Student: The target is a bacterial anaerobic ribonucleoside-triphosphate reductase-activating protein.

Target sequence: MRVRLHAIEPYSRANGPGLRTVVWFQGCTLRCPGCYNPGTHEPAGGYEADTEAVTAEILARADGIEGVSISGGEPFQQAEALLELLERLAGSPLSTLVFTGYTLAEIRALPLGPQVLSHVDALVAGPYDRTKQLGRGLLGSANQRLHLLTERHTQGDFHDVPGREVIVHRDGTVTISGIAPWGRE

Starting minibinder: SEPPALFLSPETIEAYPRDAPSLEEAQRRFAAFLREHGFSEENARFNAGFLLDPEAHADDPEVPRRLRRPR

Predicted structure:
């Protein structure tokens, strides 16, 4: 299935517990004040990918990672592609973490929301609000909630997640990711 | 299952200009650190220049080719 993505980081420590692949979806209409991912808002931005090819790449590294984090723009605005991606990862040992601007209640009201949630171990839900910025951990602001939907993770698993990281790749390219502020960007 | 990349914290990077007598010396030390971790001289020099002084590289066309900020 086709999906518009902003980026994929094969290996990250700042986007959830352990070493994870991060998939950033492209497109978001929520327009949260002070959003830390403004480059992900344009629905025609990013690039087109195939959910089967993306999941094959993730599974090829499954022995070296703990899980997958799905963030970006708004993953639930491409709910069909999100569901297929998660279904293709089902049966693997990889944990699943989703970041969304919707609340859990709003997701449960979406046509595909309950099916997507059935494949999610942890959900960071709620709109980012800069006036309530936390500066640490996976919650960008105090109005966001961590929901543990399965027993795969505990609250403690999230305490030591770095808020920001700089990844220098073997080819010399650099990824700066995470939600904590850093003034050298 | 190879080591995927070099993972650095903001604190590690910020220590270079804090601990060096000048920005130029901080950049030389950081580039040497990157070379010790297997990066080419060209990539080590570019990344040490950019990461320690991003404002000086604001108009460098190589930056958008090398840098991703998905946040």

Tutor: All the structures and effects here come from computer predictions of the binding interface, not from measurements.

Student: What happens with A5S and F7I in the binder's first strand?

Tutor: The variant is predicted to bind more tightly and becomes the working design. F7 lies against target Y11, R13, L19 and I167; the smaller, branched I7 keeps Y11 and I167 and trades the others for E165. S5, like the alanine, only grazes the target. Isoleucine suits a strand, which may help, but neither swap is tested alone.

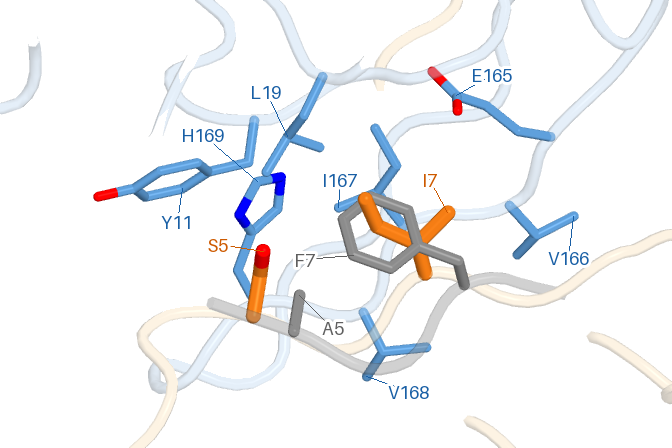
F7I and A5S near target Y11, E165 and I167, with old side chains gray, new ones orange and target residues blue. Here and below, any dashes link polar atoms that lie close in one sampled model; some don't hold up in repeat predictions, and the text doesn't count them.

Student: And R69A, in the binder's tail?

Tutor: It is predicted to bind more weakly, so R69 stays. The arginine rests against target E185, while alanine merely brushes target H6 and I176. A long, positive side chain probably suits that acidic neighbor.

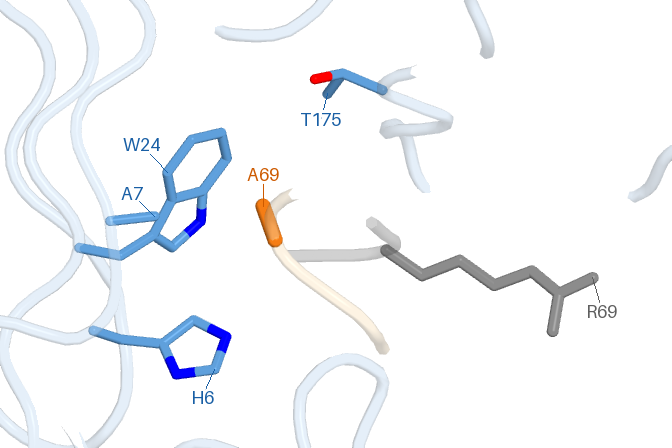
R69A near target H6, W24 and T175, with the old binder laid onto the new pose.

Student: What about F39R with R69K?

Tutor: Predicted binding is much weaker, and both are dropped. In a binder loop, F39 covers target V168, H169 and R170. Arginine adds hydrogen bonds to the backbone there, but brings a positive charge close to R170. K69 finds no stable contact. Repulsion and the lost aromatic ring are plausible causes, though the swaps are not separated.

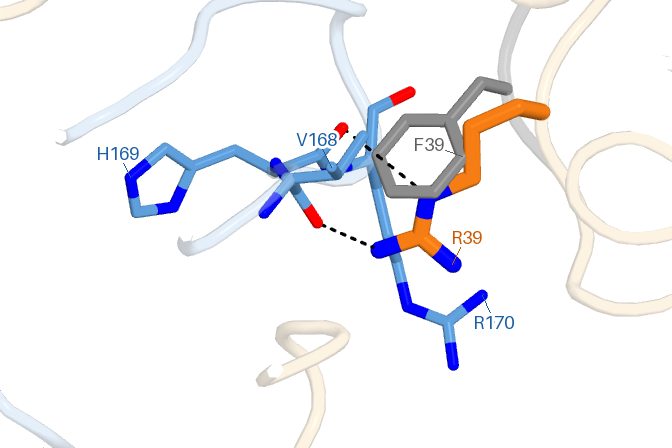
F39R beside target V168, H169 and R170.

Student: How does H37Y fare, in the binder's second helix?

Tutor: This too is predicted to bind far more weakly, so histidine stays. H37 makes a backbone hydrogen bond to target R170, whereas tyrosine has no lasting contact. The larger ring may shift this part of the binder, but the contacts hardly explain so large a loss.

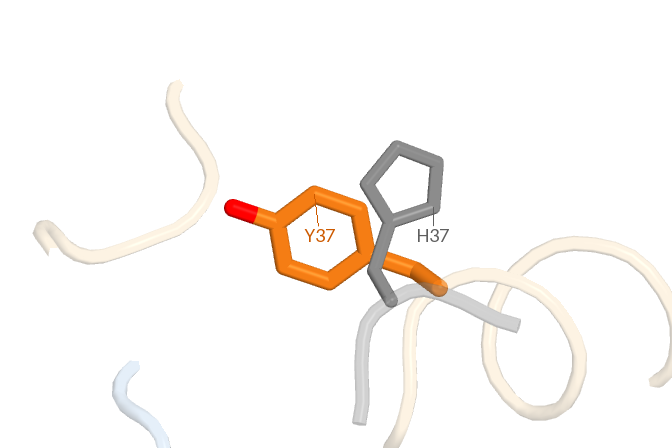
H37Y, with no target residue close enough to be drawn.

Student: What do L8M and R68N do together?

Tutor: Predicted binding is about the same, and neither is kept. Binder strand position 8 still pairs with target V166, and tail position 68 with target V174 and I176, with asparagine also touching T175. These pairings run backbone to backbone, which probably lets the side chains vary.

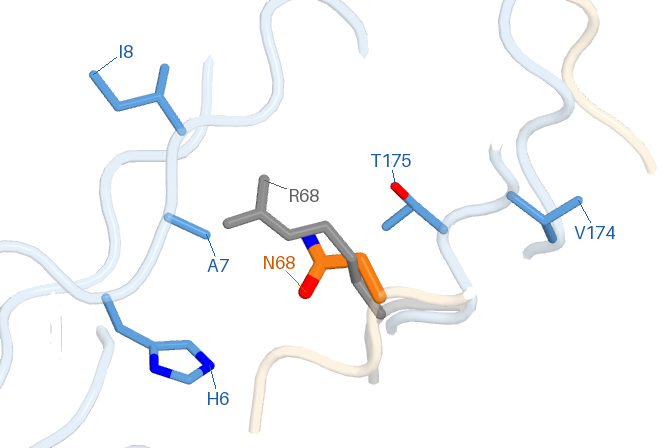
R68N near target V174 and T175.

Student: And R68M alone?

Tutor: The prediction hardly moves, so the working design stands. Methionine keeps the backbone bonds to target V174 and I176, suggesting the charge is dispensable. Binder L52 loses its backbone bond to target R184 at no apparent cost.

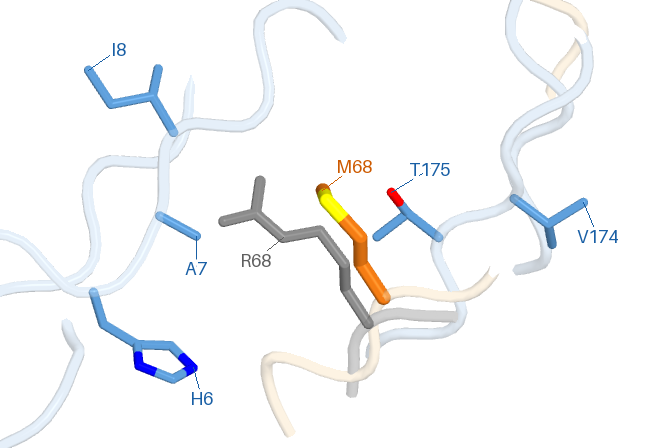
R68M near target H6, V174 and T175.

Student: What about P64A with R69K?

Tutor: The pair is predicted to bind more tightly, and both join the working design. Where R69 only leans on target E185, K69 forms a salt bridge with it and lies against target I176. Position 64, in the binder's fourth helix, has no consistent target contact either way. Elsewhere, binder F50 meets target V174 and binder R66 bonds to the backbone of target G172, while binder N43 loses its bond to target D171.

Student: Why does lysine behave differently here than alongside F39R?

Tutor: Its surroundings seem to matter. Removing the proline may help the helix position the tail, but neither swap can take sole credit.

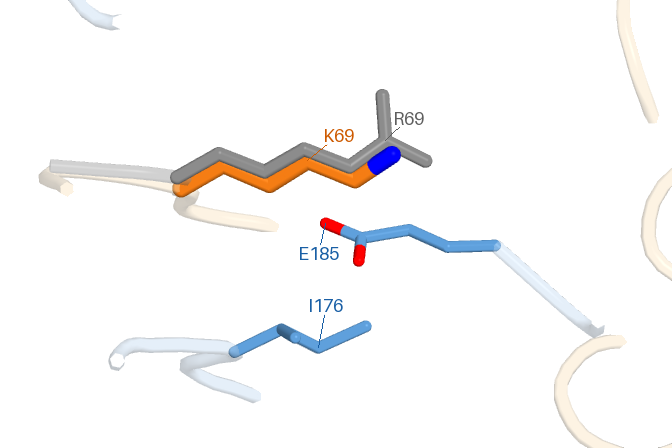
R69K beside target I176 and E185.

Student: What does R68N do by itself in this working design?

Tutor: It leaves predicted binding essentially unchanged and is set aside. Asparagine holds the same backbone pairing with target V174 and I176 as arginine.

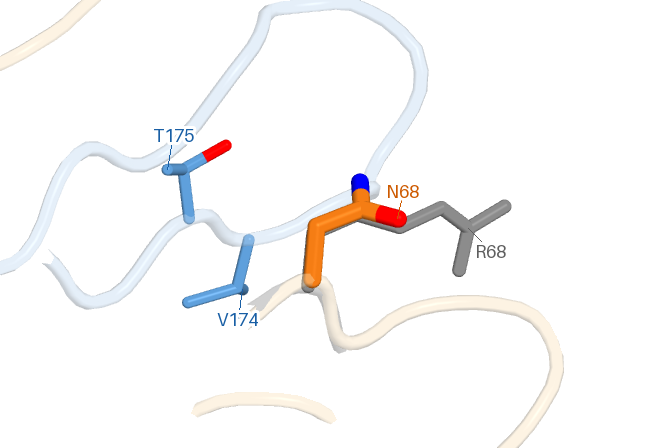
R68N beside target V174 and T175.

Student: How about E14A and P70L?

Tutor: The variant is predicted to bind about as tightly, so neither carries forward. In the binder's first helix, alanine gives up E14's hydrogen bond to target W182. In the tail, L70 keeps proline's contacts with target W24 and T175 and trades a backbone bond to target N37 for pairing with I176 and G178. Unlike proline, leucine has a backbone NH to offer. Binder R68 also gains a salt bridge to target E9, so gains and losses may cancel.

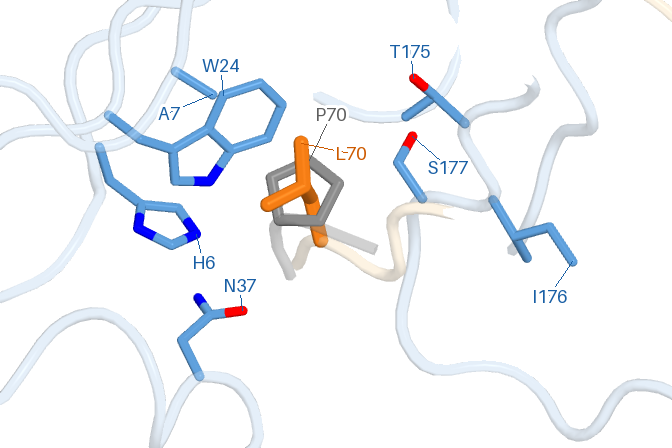
P70L near target W24, N37, T175 and I176.

Student: And an aromatic swap, R68F?

Tutor: No real difference in binding is predicted, and arginine stays. The backbone bonds to target V174 and I176 survive even with a bulky ring, so this side chain appears to matter little.

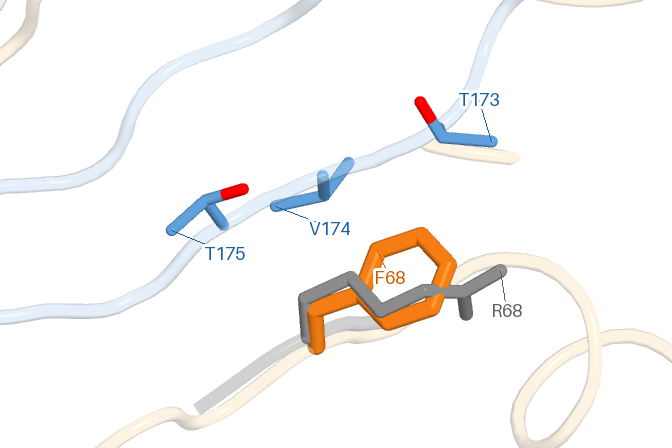
R68F beside target T173, V174 and T175.

Student: What follows from F39G with P54M?

Tutor: The prediction is for much weaker binding, and both are discarded. The variant has no reliable placement on the target, so its contacts cannot be read. Glycine removes the ring that covered target V168, H169 and R170, and methionine replaces a rigid loop proline that sat against target R184. Either could loosen the binder's shape.

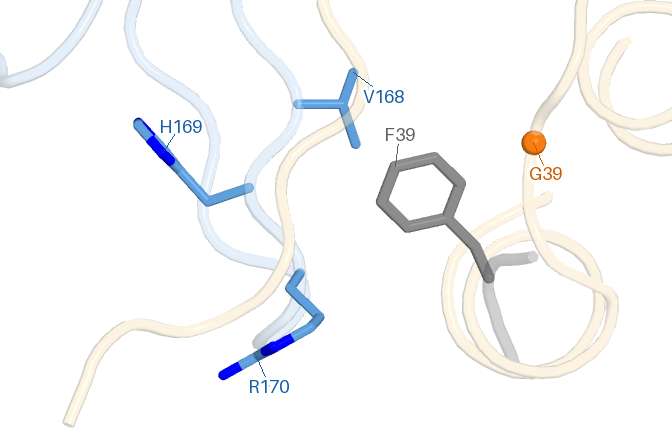
F39G near target V168, H169 and R170, with the variant laid onto the earlier design's pose.

Student: What about E2I and P10L?

Tutor: Together they are predicted to bind far more weakly and are not kept. Near the binder's start, I2 rests on target R170, which glutamate only skimmed. In the first helix, L10 meets target R164 and W182, just as proline does. Binder E14 and P54 lose their contacts with target W182 and R184, but that also happens in the neutral E14A and P70L variant, so the contacts leave the drop unexplained.

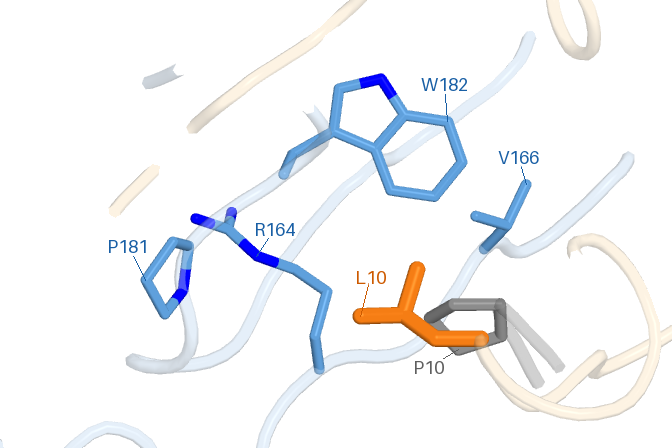
P10L near target R164, V166 and W182.

Student: And two lysines, R66K and L67K?

Tutor: Binding is predicted to be much weaker, so the working design is unchanged. At the end of the binder's fourth helix, K66 keeps the backbone pairing with target V174 and touches T173, but loses arginine's bond to G172. L67 nestles against target V174 and I176, which K67 scarcely reaches, and binder F50 also leaves V174. A charge probably suits this hydrophobic patch poorly, though R66K may contribute.

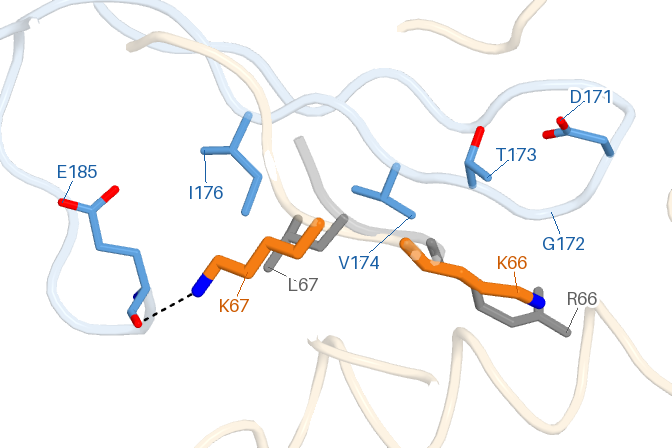
R66K and L67K near target G172, T173, V174 and I176.

Student: How do E14T and P70L turn out?

Tutor: They are predicted to bind about as well as the working design, which stays. Threonine, like alanine, loses the bond to target W182. L70 again pairs with target I176 and G178 and lies against W24 and T175, now also touching target A7. The same trade seems to be at work.

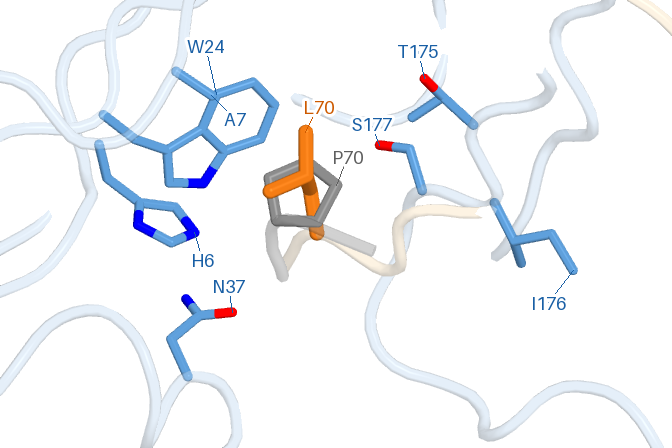
P70L near target A7, W24, T175 and I176.

Student: What about P4I with L51I?

Tutor: This variant is predicted to bind much more weakly and is dropped. In the binder's opening loop, I4 gains a backbone bond to target R170 where proline had no firm contact. In the third helix, L51 sits against target V166, but I51 meets V174 and W182 instead. Isoleucine branches closer to the backbone and may fit this helix poorly, although either swap could be responsible.

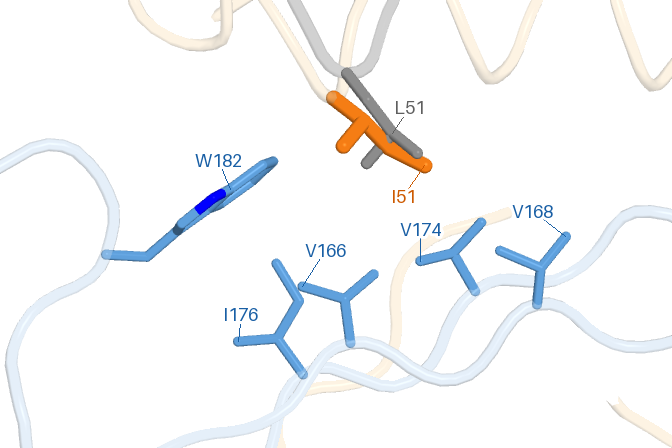
L51I among target V166, V174 and W182.

Student: And L8W with N43Y?

Tutor: Far weaker binding is predicted, so neither is adopted. No dependable bound arrangement emerges. Before the swaps, binder L8 pairs with target V166, and N43, in the third helix, sits against target G172. Methionine appears tolerated at position 8, but a large ring at either site may be too bulky.

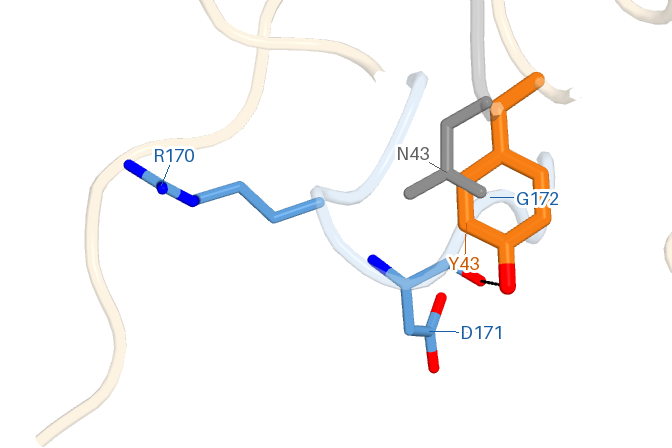
N43Y near target R170, D171 and G172.

Student: What does P3L do?

Tutor: It is predicted to bind more tightly and enters the working design. In the binder's opening loop, P3 has no persistent target contact, while leucine reaches target Y11 and L19. Binder H37 also regains its backbone bond to target R170. This swap stands alone, and the likely reason for the gain is that leucine covers a hydrophobic patch, including the L19 that F7 once touched.

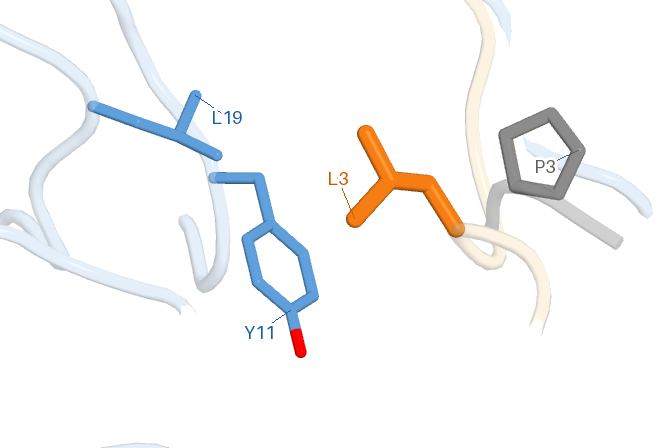
P3L beside target Y11 and L19.

Student: And N43F with R71H?

Tutor: Predicted binding is much weaker, and both are left out. F43 spreads from target G172 onto R170 and D171, while binder N47 loses its bond to G172 and binder F50 loses target V174. At the tail's tip, H71 keeps target I179 and touches S177, but gives up arginine's contacts with target W24 and N37. Both variants with a ring at position 43 fare badly, suggesting crowding, though each carries another swap.

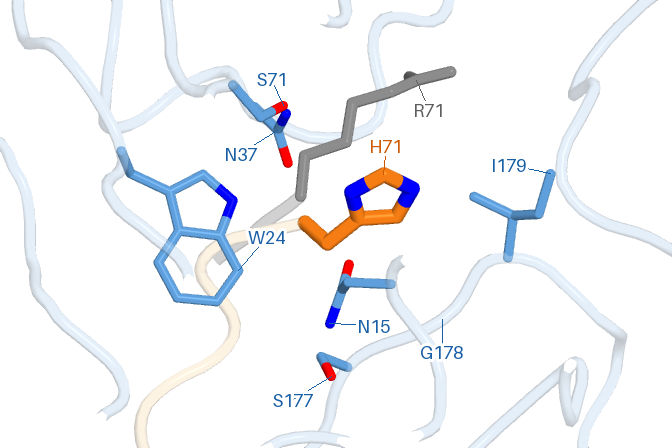
R71H near target W24, N37, S177 and I179.

Student: Which design comes out best overall?

Tutor: The one carrying P3L, A5S, F7I, P64A and R69K. It is predicted to bind much more tightly than the starting design, and its interface is modelled with confidence.

Final sequence: SELPSLILSPETIEAYPRDAPSLEEAQRRFAAFLREHGFSEENARFNAGFLLDPEAHADDPEVARRLRKPR

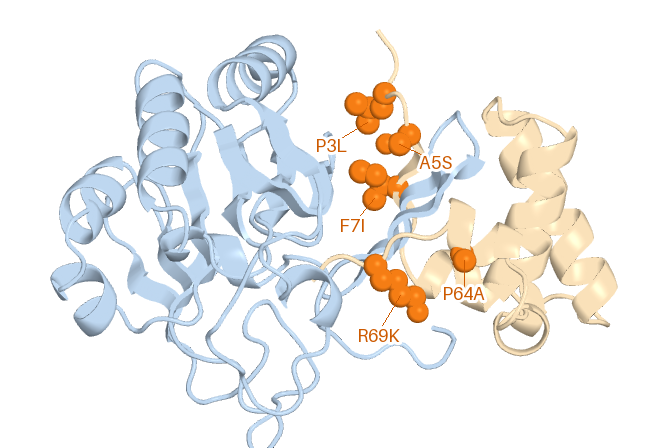
The whole final complex, with the target pale blue, the binder pale orange and side chains that differ from the start as orange spheres.

Student: So what does this target want from a binder?

Tutor: The predictions favor backbone pairing along two target strands: binder L6 and L8 with target V168 and V166, and binder R66 and R68 with target V174 and I176. The side chain at position 68 can vary widely.

Around that pairing, they favor hydrophobic side chains: binder L3 on target Y11 and L19, I7 on target Y11 and I167, F39 over target V168 to R170, L51 on target V166, and L67 on target V174 and I176. A long, positive side chain at binder position 69 suits target E185, with lysine favored in the company of A64. Changes at binder positions 14 and 70 are tolerated when made together.

The clearest swaps to avoid are H37Y and R69A, each predicted to weaken binding on its own. With less certainty, since these come in pairs, the predictions also disfavor arginine or glycine at binder position 39, aromatic rings at 43, a charge at 67, and disturbing binder P10 or L51.